# Side-chain preferences at a minibinder interface with a DUF1311 protein

A methionine on one helix of the target, a DUF1311 domain-containing protein from Pseudolabrys, reaches between the first and third helices of a 64-residue minibinder. All structures and binding effects described here come from computational prediction, not laboratory testing.

Target sequence: MGYALMRALLVALAVATFAAGPWPAEAAQPSKFAAKDSAEIQDCIKSKPGKEEACIGIVSEPCLNRDETKSTADMNACVDRELAVWDDILNETFRRLRDKLDAQQKEKLRDMQRAWIVSKEKTCAFYWDYFQGTMASPMAASCVNRETARRALFLLGFLVDADSSK

Starting binder: MKLSSQDIHIPIKLAKLKIEETKDKEKKKKIKKLLKELKKAFSEGDTKEQQKVVKILNEDFFKE

Folding the sequences together gives this model.
């Protein structure tokens, strides 16, 4: 009796965790630079068809190079500033792509993105174990940014294709 | 050590910050030499040399 109730409670908690949101949207709050940074990345994407991955880093790299960037916390903030843009692009692209899909395709898209979230978390956490020092934190942050940007561009490819087939 | 071209700005910046905080003249001189080598390898597109220098920086100076 208590054994079955504990299993049901754990399952309900796991479902509630997944239902709380597909992405950590709350962690990616708009910065005071959001409009400028978004325009810069969006313009880069439009200017580099087939080479959009070259747009990764265009916000974070100049920020890293500023004299005001004086700690690993400052470095992480530079990377997180760019991540906010890629996270917004990913979320918007996901919504637009989902709206073009049938019910079975929507389910597959959701399953794919859930698996990717887990993979990203584990992949980028490995940087802490691998570097084990002051390099670990900014390298892990860069991993999250790169993974999010690549996933956003991956979904954007499907969205562009779906639009062009009409 | 495999690094994307977007990541190279991280060990460059860390080396600059480590130079500023290091008081030991011989240690500071070593970091400055490695930073110069890293910047040269980056400007030349020599990814193997970049990875070699970053590994040395990480093992000897960033894991403190």
């Amino acid at each position: 009796m208590g054994y079955a109730l504990m299993r049901a409670l754990l399952v309900a908690l796991a479902v509630a965790t997944f239902a709380a949101g597909p992405w950590p949207a709350e962690a990616a709050q708009p910065s005071k630079f959001a409009a400028k940074d978004s325009a810069e990345i969006q313009d880069c994407i439009k200017s580099k068809p087939g080479k959009e991955e070259a747009c990764i880093g265009i916000v974070s790299e100049p920020c890293l190079n500023r004299d005001e960037t004086k700690s690993t916390a400052d470095m992480n903030a530079c990377v997180d500033r760019e991540l906010a843009v890629w996270d917004d692009i990913l979320n918007e692209t996901f919504r637009r792509l989902r709206d073009k899909l049938d019910a079975q395709q929507k389910e597959k898209l959701r399953d794919m993105q859930r698996a990717w979230i887990v993979s990203k978390e584990k992949t980028c956490a490995f940087y802490w174990d691998y570097f084990q020092g002051t390099m670990a934190s900014p390298m892990a942050a860069s991993c999250v940014n790169r993974e999010t940007a690549r996933r956003a561009l991956f979904l954007l490819g499907f969205l562009v294709d779906a639009d062009s087939s009409k | 050590m495999k690094l994307s071209s977007q990541d190279i700005h991280i060990p460059i910046k860390l080396a600059k910050l480590k130079i500023e905080e290091t008081k030991d003249k011989e240690k500071k001189k070593k970091i400055k030499k490695l930073l110069k080598e890293l910047k040269k390898a980056f400007s030349e597109g020599d990814t193997k040399e970049q990875q070699k220098v970053v590994k040395i920086l990480n093992e000897d100076f960033f894991k403190e």

That methionine is target Met135, and binder Pro11, Leu14, Val54, Asn58 and Phe62 surround it. Each step applies one or more swaps to the parent sequence, meaning the best binder so far, and is compared with it.

## Helix 1 and the N-terminal loop

Were the binder to take on Q6E and F62L, the predicted result would be improved binding. Binder Gln6 only rests against target Ile56, whereas Glu6 hydrogen-bonds to target Ser60, Ser142 and Asn145, touches Val79 and bonds through its backbone to Glu61. Binder Leu62 keeps the phenylalanine's contacts with target Thr134 and Met135. A carboxylate among hydroxyl and amide donors plausibly outweighs repulsion from nearby target Glu82, although neither swap is tested alone. Both enter the parent sequence.

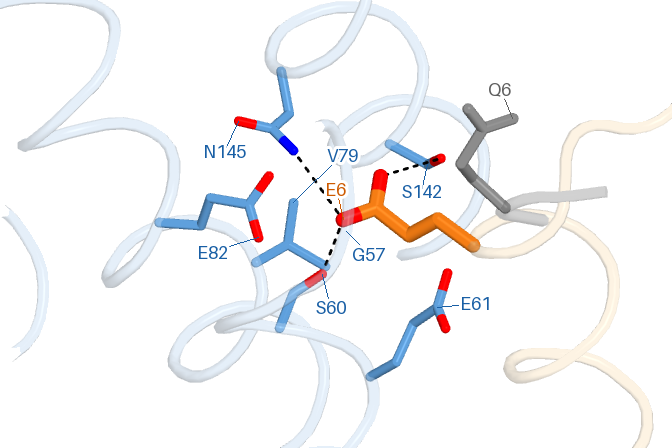
Q6E near target Ser60, Glu82, Ser142 and Asn145, with the old side chain gray, the new one orange and target residues blue. The close-ups each come from a single predicted structure, whose polar contacts are dashed; the discussion ignores those that don't recur across predictions.

Modeling suggests that, upon L17V, the binder retains about the same affinity. Either side chain lies against target Lys70, which also gains a salt bridge with binder Glu20 in the variant. A smaller aliphatic group appears sufficient here, but the parent sequence keeps Leu17.

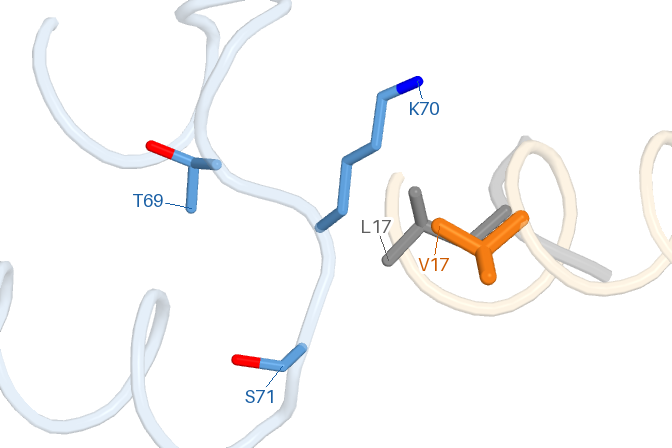
L17V beside target Thr69, Lys70 and Ser71.

Following M1G, the target is expected to be bound far more weakly than by the parent sequence. Binder Met1 lies against the rings of target Tyr127 and Phe131, while glycine makes no lasting contact. Binder Ser4, Ser5 and Glu6 also lose hydrogen bonds, suggesting that the nonpolar side chain helps position the start of helix 1. Met1 stays.

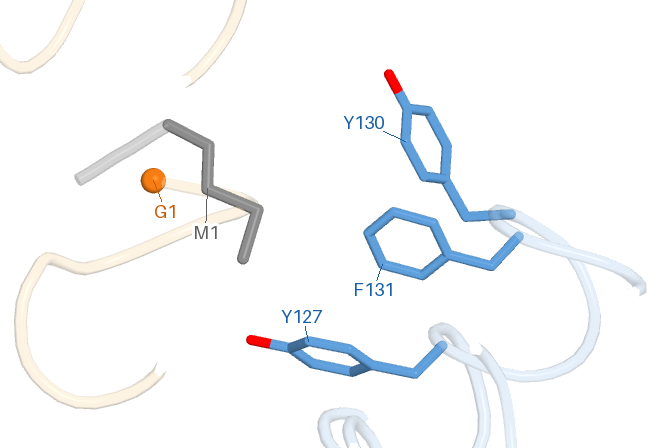
M1G beside target Tyr127, Tyr130 and Phe131.

The computed effect of L3Y on binding is positive. Binder Leu3 only grazes target Met139, whereas Tyr3 settles against both Met139 and Phe131. The larger, flat ring probably covers a nonpolar patch that leucine scarcely reaches. Tyr3 is carried forward.

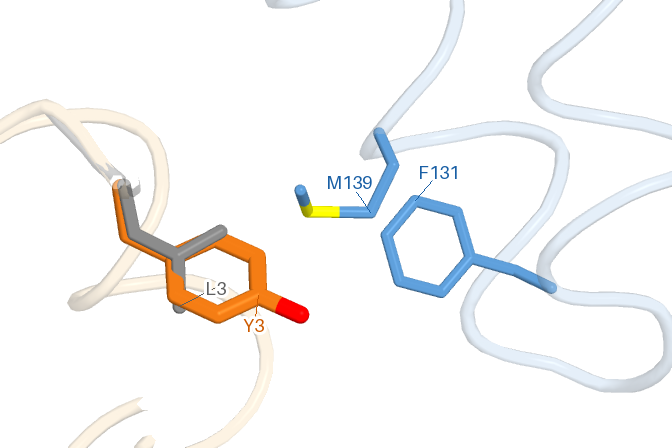
L3Y with target Phe131 and Met139.

## The central face of helix 1

Were the binder to adopt M1F, D7N, I10T and K63V, a large loss of binding would be expected. The variant cannot be placed reliably, so its contacts are unknown. In the parent sequence, Asp7 forms a salt bridge with target Arg146, and Ile10 sits among target Met75, Pro138 and Met139. Removing that charge and making position 10 more polar could both be costly, but no swap is isolated. None is kept.

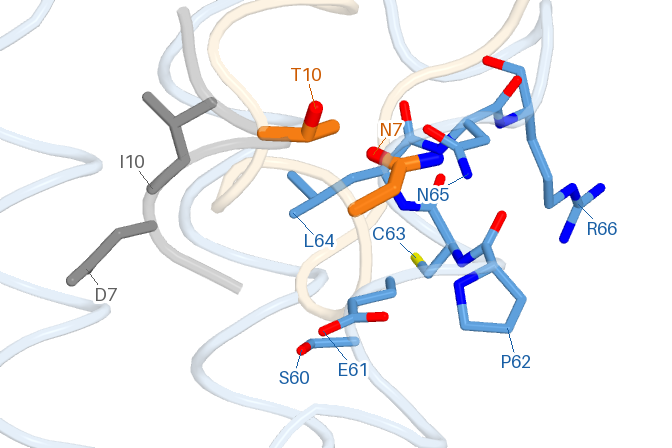
I10T and D7N, overlaid on the parent sequence's pose, with target residues Ser60 through Arg66.

Modeling indicates that, upon I10V, the binder loses affinity. Valine meets the same target residues as isoleucine, namely Met75, Pro138 and Met139, so the contacts alone do not explain the loss. The shorter side chain may fill the space less completely. Ile10 remains.

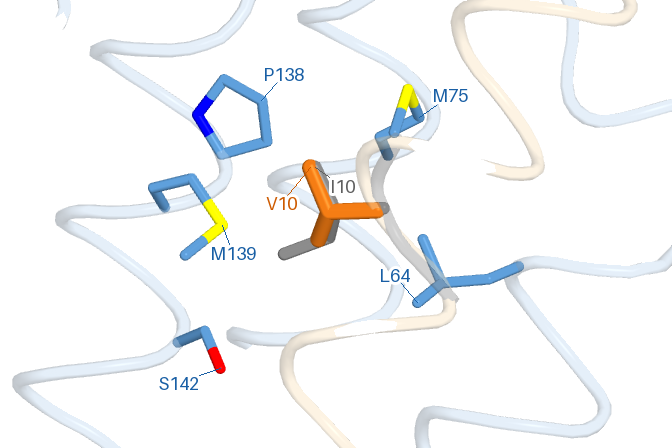
I10V among target Leu64, Met75, Pro138 and Met139.

Following E6L, I10F, L14A and L62P, predicted binding is far worse than that of the parent sequence. No dependable arrangement of the complex emerges. On chemical grounds, binder Leu6 cannot make the glutamate's side-chain hydrogen bonds, Phe10 may be too bulky, and Ala14 offers little nonpolar surface. Pro62 also lacks an amide hydrogen where the binder backbone pairs with target Thr134. Any of these could contribute, and all are discarded.

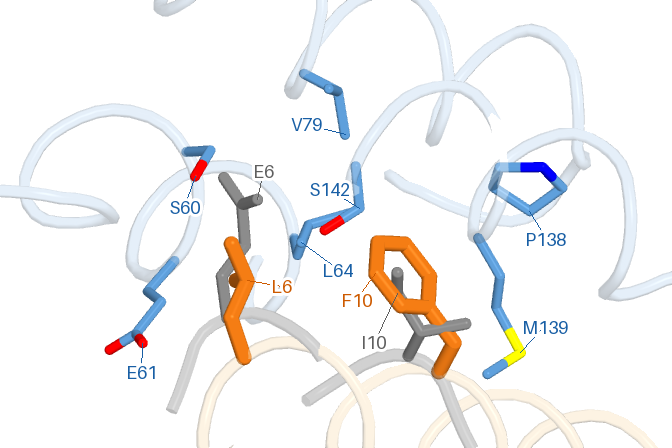
I10F and E6L with target Ser60, Leu64, Val79, Met139 and Ser142.

The modeled effect of H9N on binding is negative. Binder His9 rests against target Glu61, while Asn9 only skims Glu61, Leu64 and Asn65. The smaller amide seems a poor substitute for the ring's contact surface, and the parent sequence is unchanged.

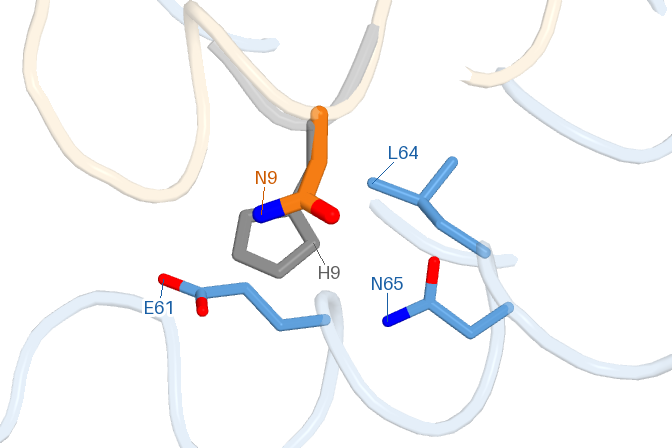
H9N beside target Glu61, Leu64 and Asn65.

## Around target Phe131 and Met135

Were the binder to take on N58H, the predicted result would be a large loss of binding. Both residues hydrogen-bond to the backbone of target Phe131 and touch Met135, and histidine additionally leans on Phe131. However, binder Met1 loses target Tyr127, and binder Pro11 loses target Met135. The larger ring may therefore shift the binder at its neighbors' expense. Asn58 is retained.

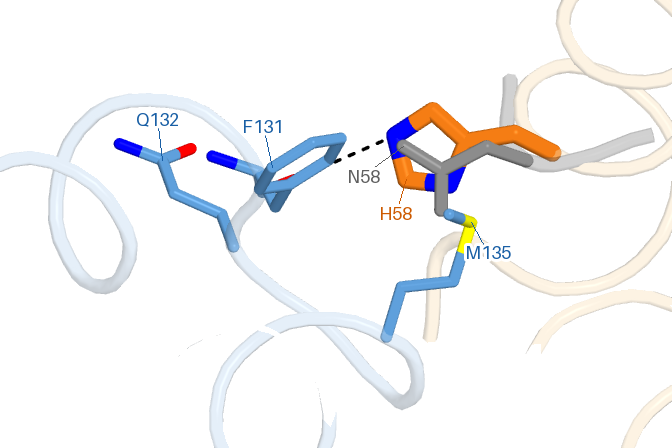
N58H with target Phe131, Gln132 and Met135.

Modeling suggests that, upon Y3L, E6K, K13R and N58Q, the binder loses much of its affinity. Binder Leu3 gives up target Phe131, undoing an earlier gain. Lys6 abandons target Ser60, Ser142 and Asn145 for the backbone of Ala54 and Ile56. Binder Arg13 and Gln58 preserve and extend their predecessors' bonds to the target backbone, so the first two swaps are the likelier causes. The set is dropped.

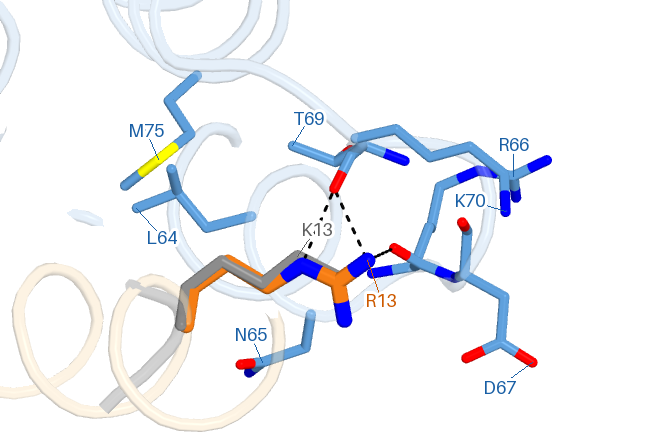
K13R beside target Arg66, Asp67, Thr69 and Met75.

Following L14H, the target is predicted to be held far less well than by the parent sequence. Binder His14 still touches target Met75 and Met135 and now hydrogen-bonds to Thr134. Yet binder Pro11 and Val54 lose target Met135, and binder Leu62 loses its backbone pairing with target Thr134. A polar ring apparently unsettles this nonpolar cluster by more than its hydrogen bond repays. Leu14 stays.

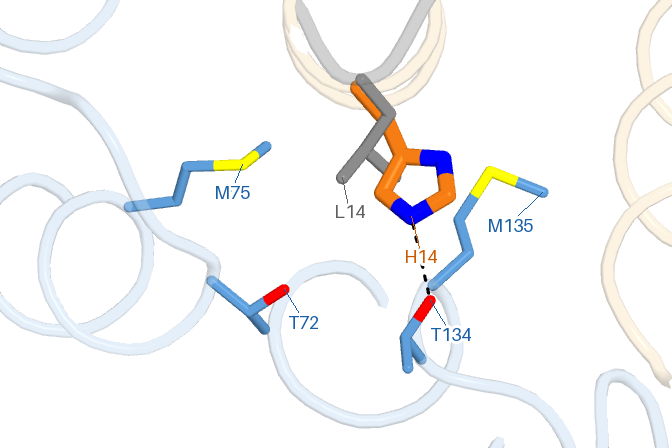
L14H among target Thr72, Met75, Thr134 and Met135.

The computed effect of Y3F with K63S is negative. Binder Phe3 keeps target Met139 but loses Phe131, while position 63 has only glancing contact before and after. Since Leu3 also misses target Phe131, the tyrosine hydroxyl may help orient the ring, though a contribution from K63S cannot be excluded. Neither swap is adopted.

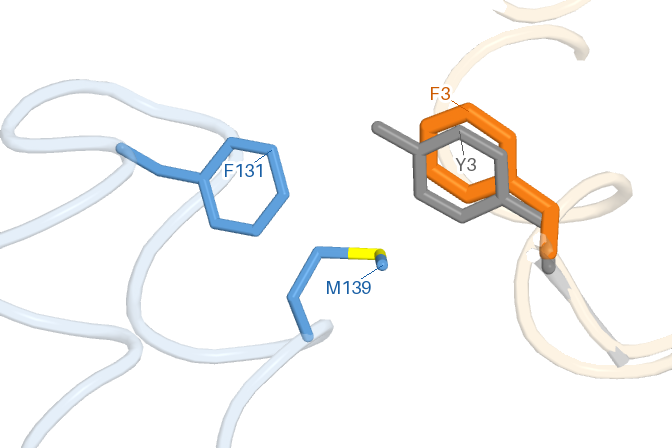
Y3F with target Phe131 and Met139.

## Along helix 1, between target Arg146 and Lys70

Were the binder to acquire S4T, essentially no change in binding would be expected. Binder Ser4 brushes target Arg146, and Thr4 is similarly marginal beside Arg146 and Arg150. The added methyl group seems to have little to engage, and the parent sequence keeps serine.

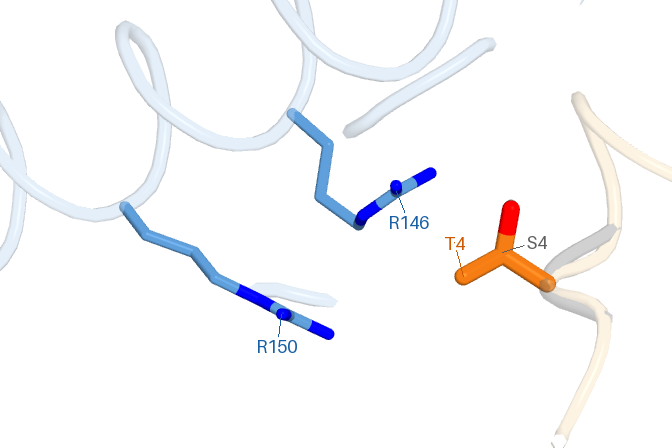
S4T near target Arg146 and Arg150.

Modeling indicates that, upon H9Y, K13Q, L14V and L17H, the binder loses affinity. Binder Tyr9 extends its contact to target Leu64 and Asn65, and Val14 keeps leucine's partners. Gln13, however, trades lysine's bonds to the target backbone at Arg66 and Thr69 for bonding at Leu64. Binder His17 scarcely reaches target Lys70, and binder Ile10 loses target Met75. These losses presumably outweigh the gains, and no swap is kept.

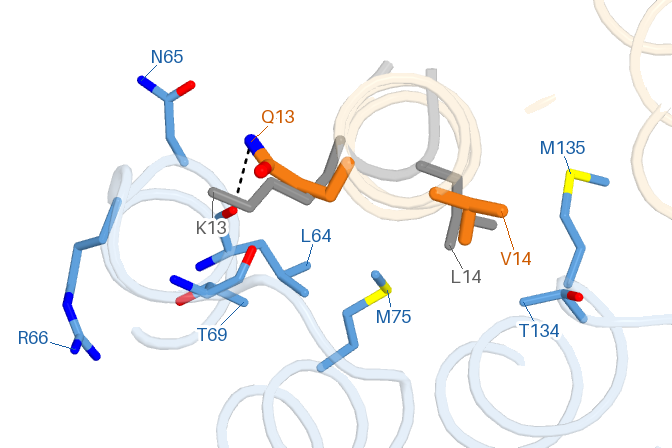
K13Q and L14V with target Leu64, Arg66, Thr69, Met75 and Met135.

Following M1F, K13R, L14A and K63R, predicted binding falls far below that of the parent sequence. Binder Phe1 keeps methionine's aromatic partners and adds target Met139, and both arginines hydrogen-bond to the target backbone. Binder Ala14, though, loses target Met135 and hardly meets Met75 or Thr134, while binder Ile10 again loses target Met75. A gap at position 14 is a plausible but unproven cause. The parent sequence stands.

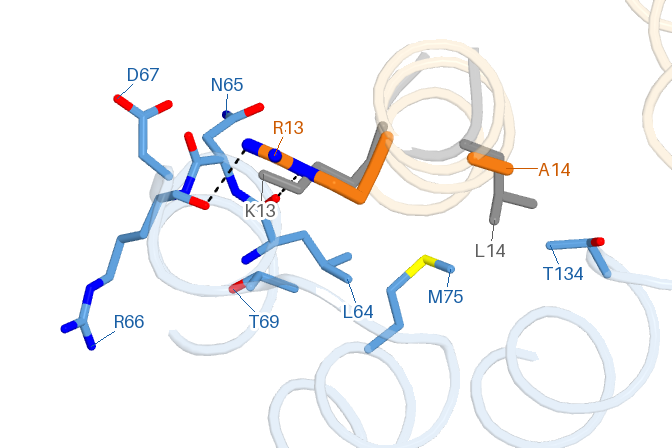
K13R and L14A with target Leu64, Asn65, Arg66, Met75 and Thr134.

The modeled effect of D7E, P11V, S43A and L62F on binding is positive. Binder Glu7 keeps the salt bridge to target Arg146 and the contact with Met139, but not aspartate's hydrogen bond to Ser142. Binder Val11 and Phe62 keep their predecessors' partners, and position 43 makes no stable contact either way. Binder Ile10 gains target Leu64, while binder Leu14 loses target Thr134. These contacts do not clearly explain the gain. Replacing proline may steady helix 1, but no swap can be credited alone. All four are carried forward.

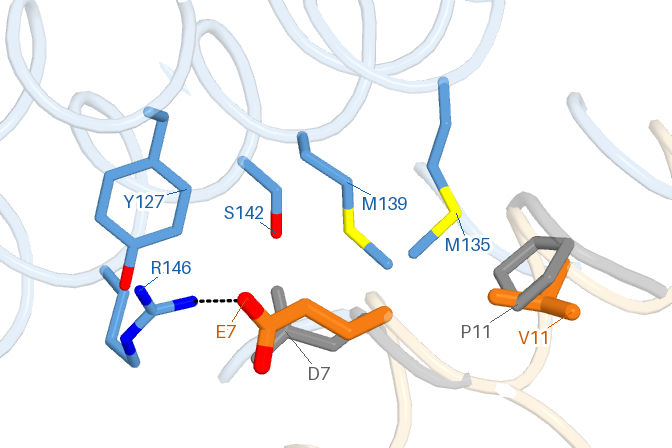
D7E and P11V with target Met135, Met139, Ser142 and Arg146.

## The whole interface

That step yields the best design overall, predicted to bind far better than the starting binder. It carries L3Y, Q6E, D7E, P11V and S43A, with position 62 returned to phenylalanine.

Final binder: MKYSSEEIHIVIKLAKLKIEETKDKEKKKKIKKLLKELKKAFAEGDTKEQQKVVKILNEDFFKE

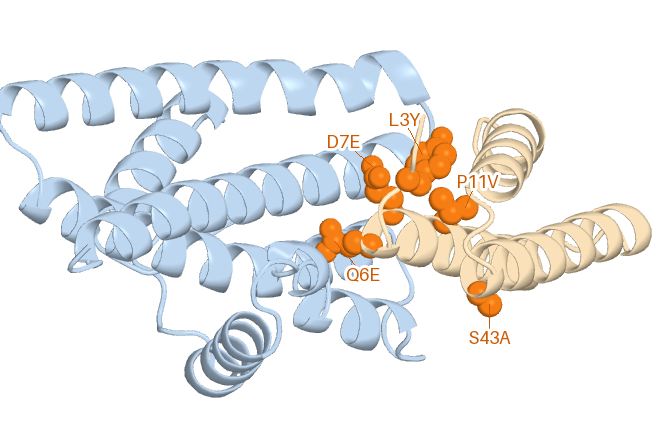
The final complex, with the target pale blue, the binder pale orange and side chains that differ from the start as orange spheres.

The predictions favor a nonpolar center, with binder Ile10 and Leu14 against target Met75, and binder Val11, Leu14, Val54 and Phe62 around target Met135. Binder position 58 suits a compact asparagine, and position 62 pairs its backbone with target Thr134 as either leucine or phenylalanine. In the binder's loop, Met1 and Tyr3 cover the patch formed by target Tyr127, Phe131 and Met139.

Around this center, the favored binders have glutamate at position 6 for target Ser60, Ser142 and Asn145, and an acidic residue at position 7 for target Arg146. They keep His9 against target Glu61, and Lys13 for the target backbone at Arg66 and Thr69. Binder positions 4 and 17 tolerate conservative swaps. The predictions argue against trimming the side chains at positions 1, 9 or 10, and against histidine at 14 or 58, where a new local contact comes with losses elsewhere around target Met135.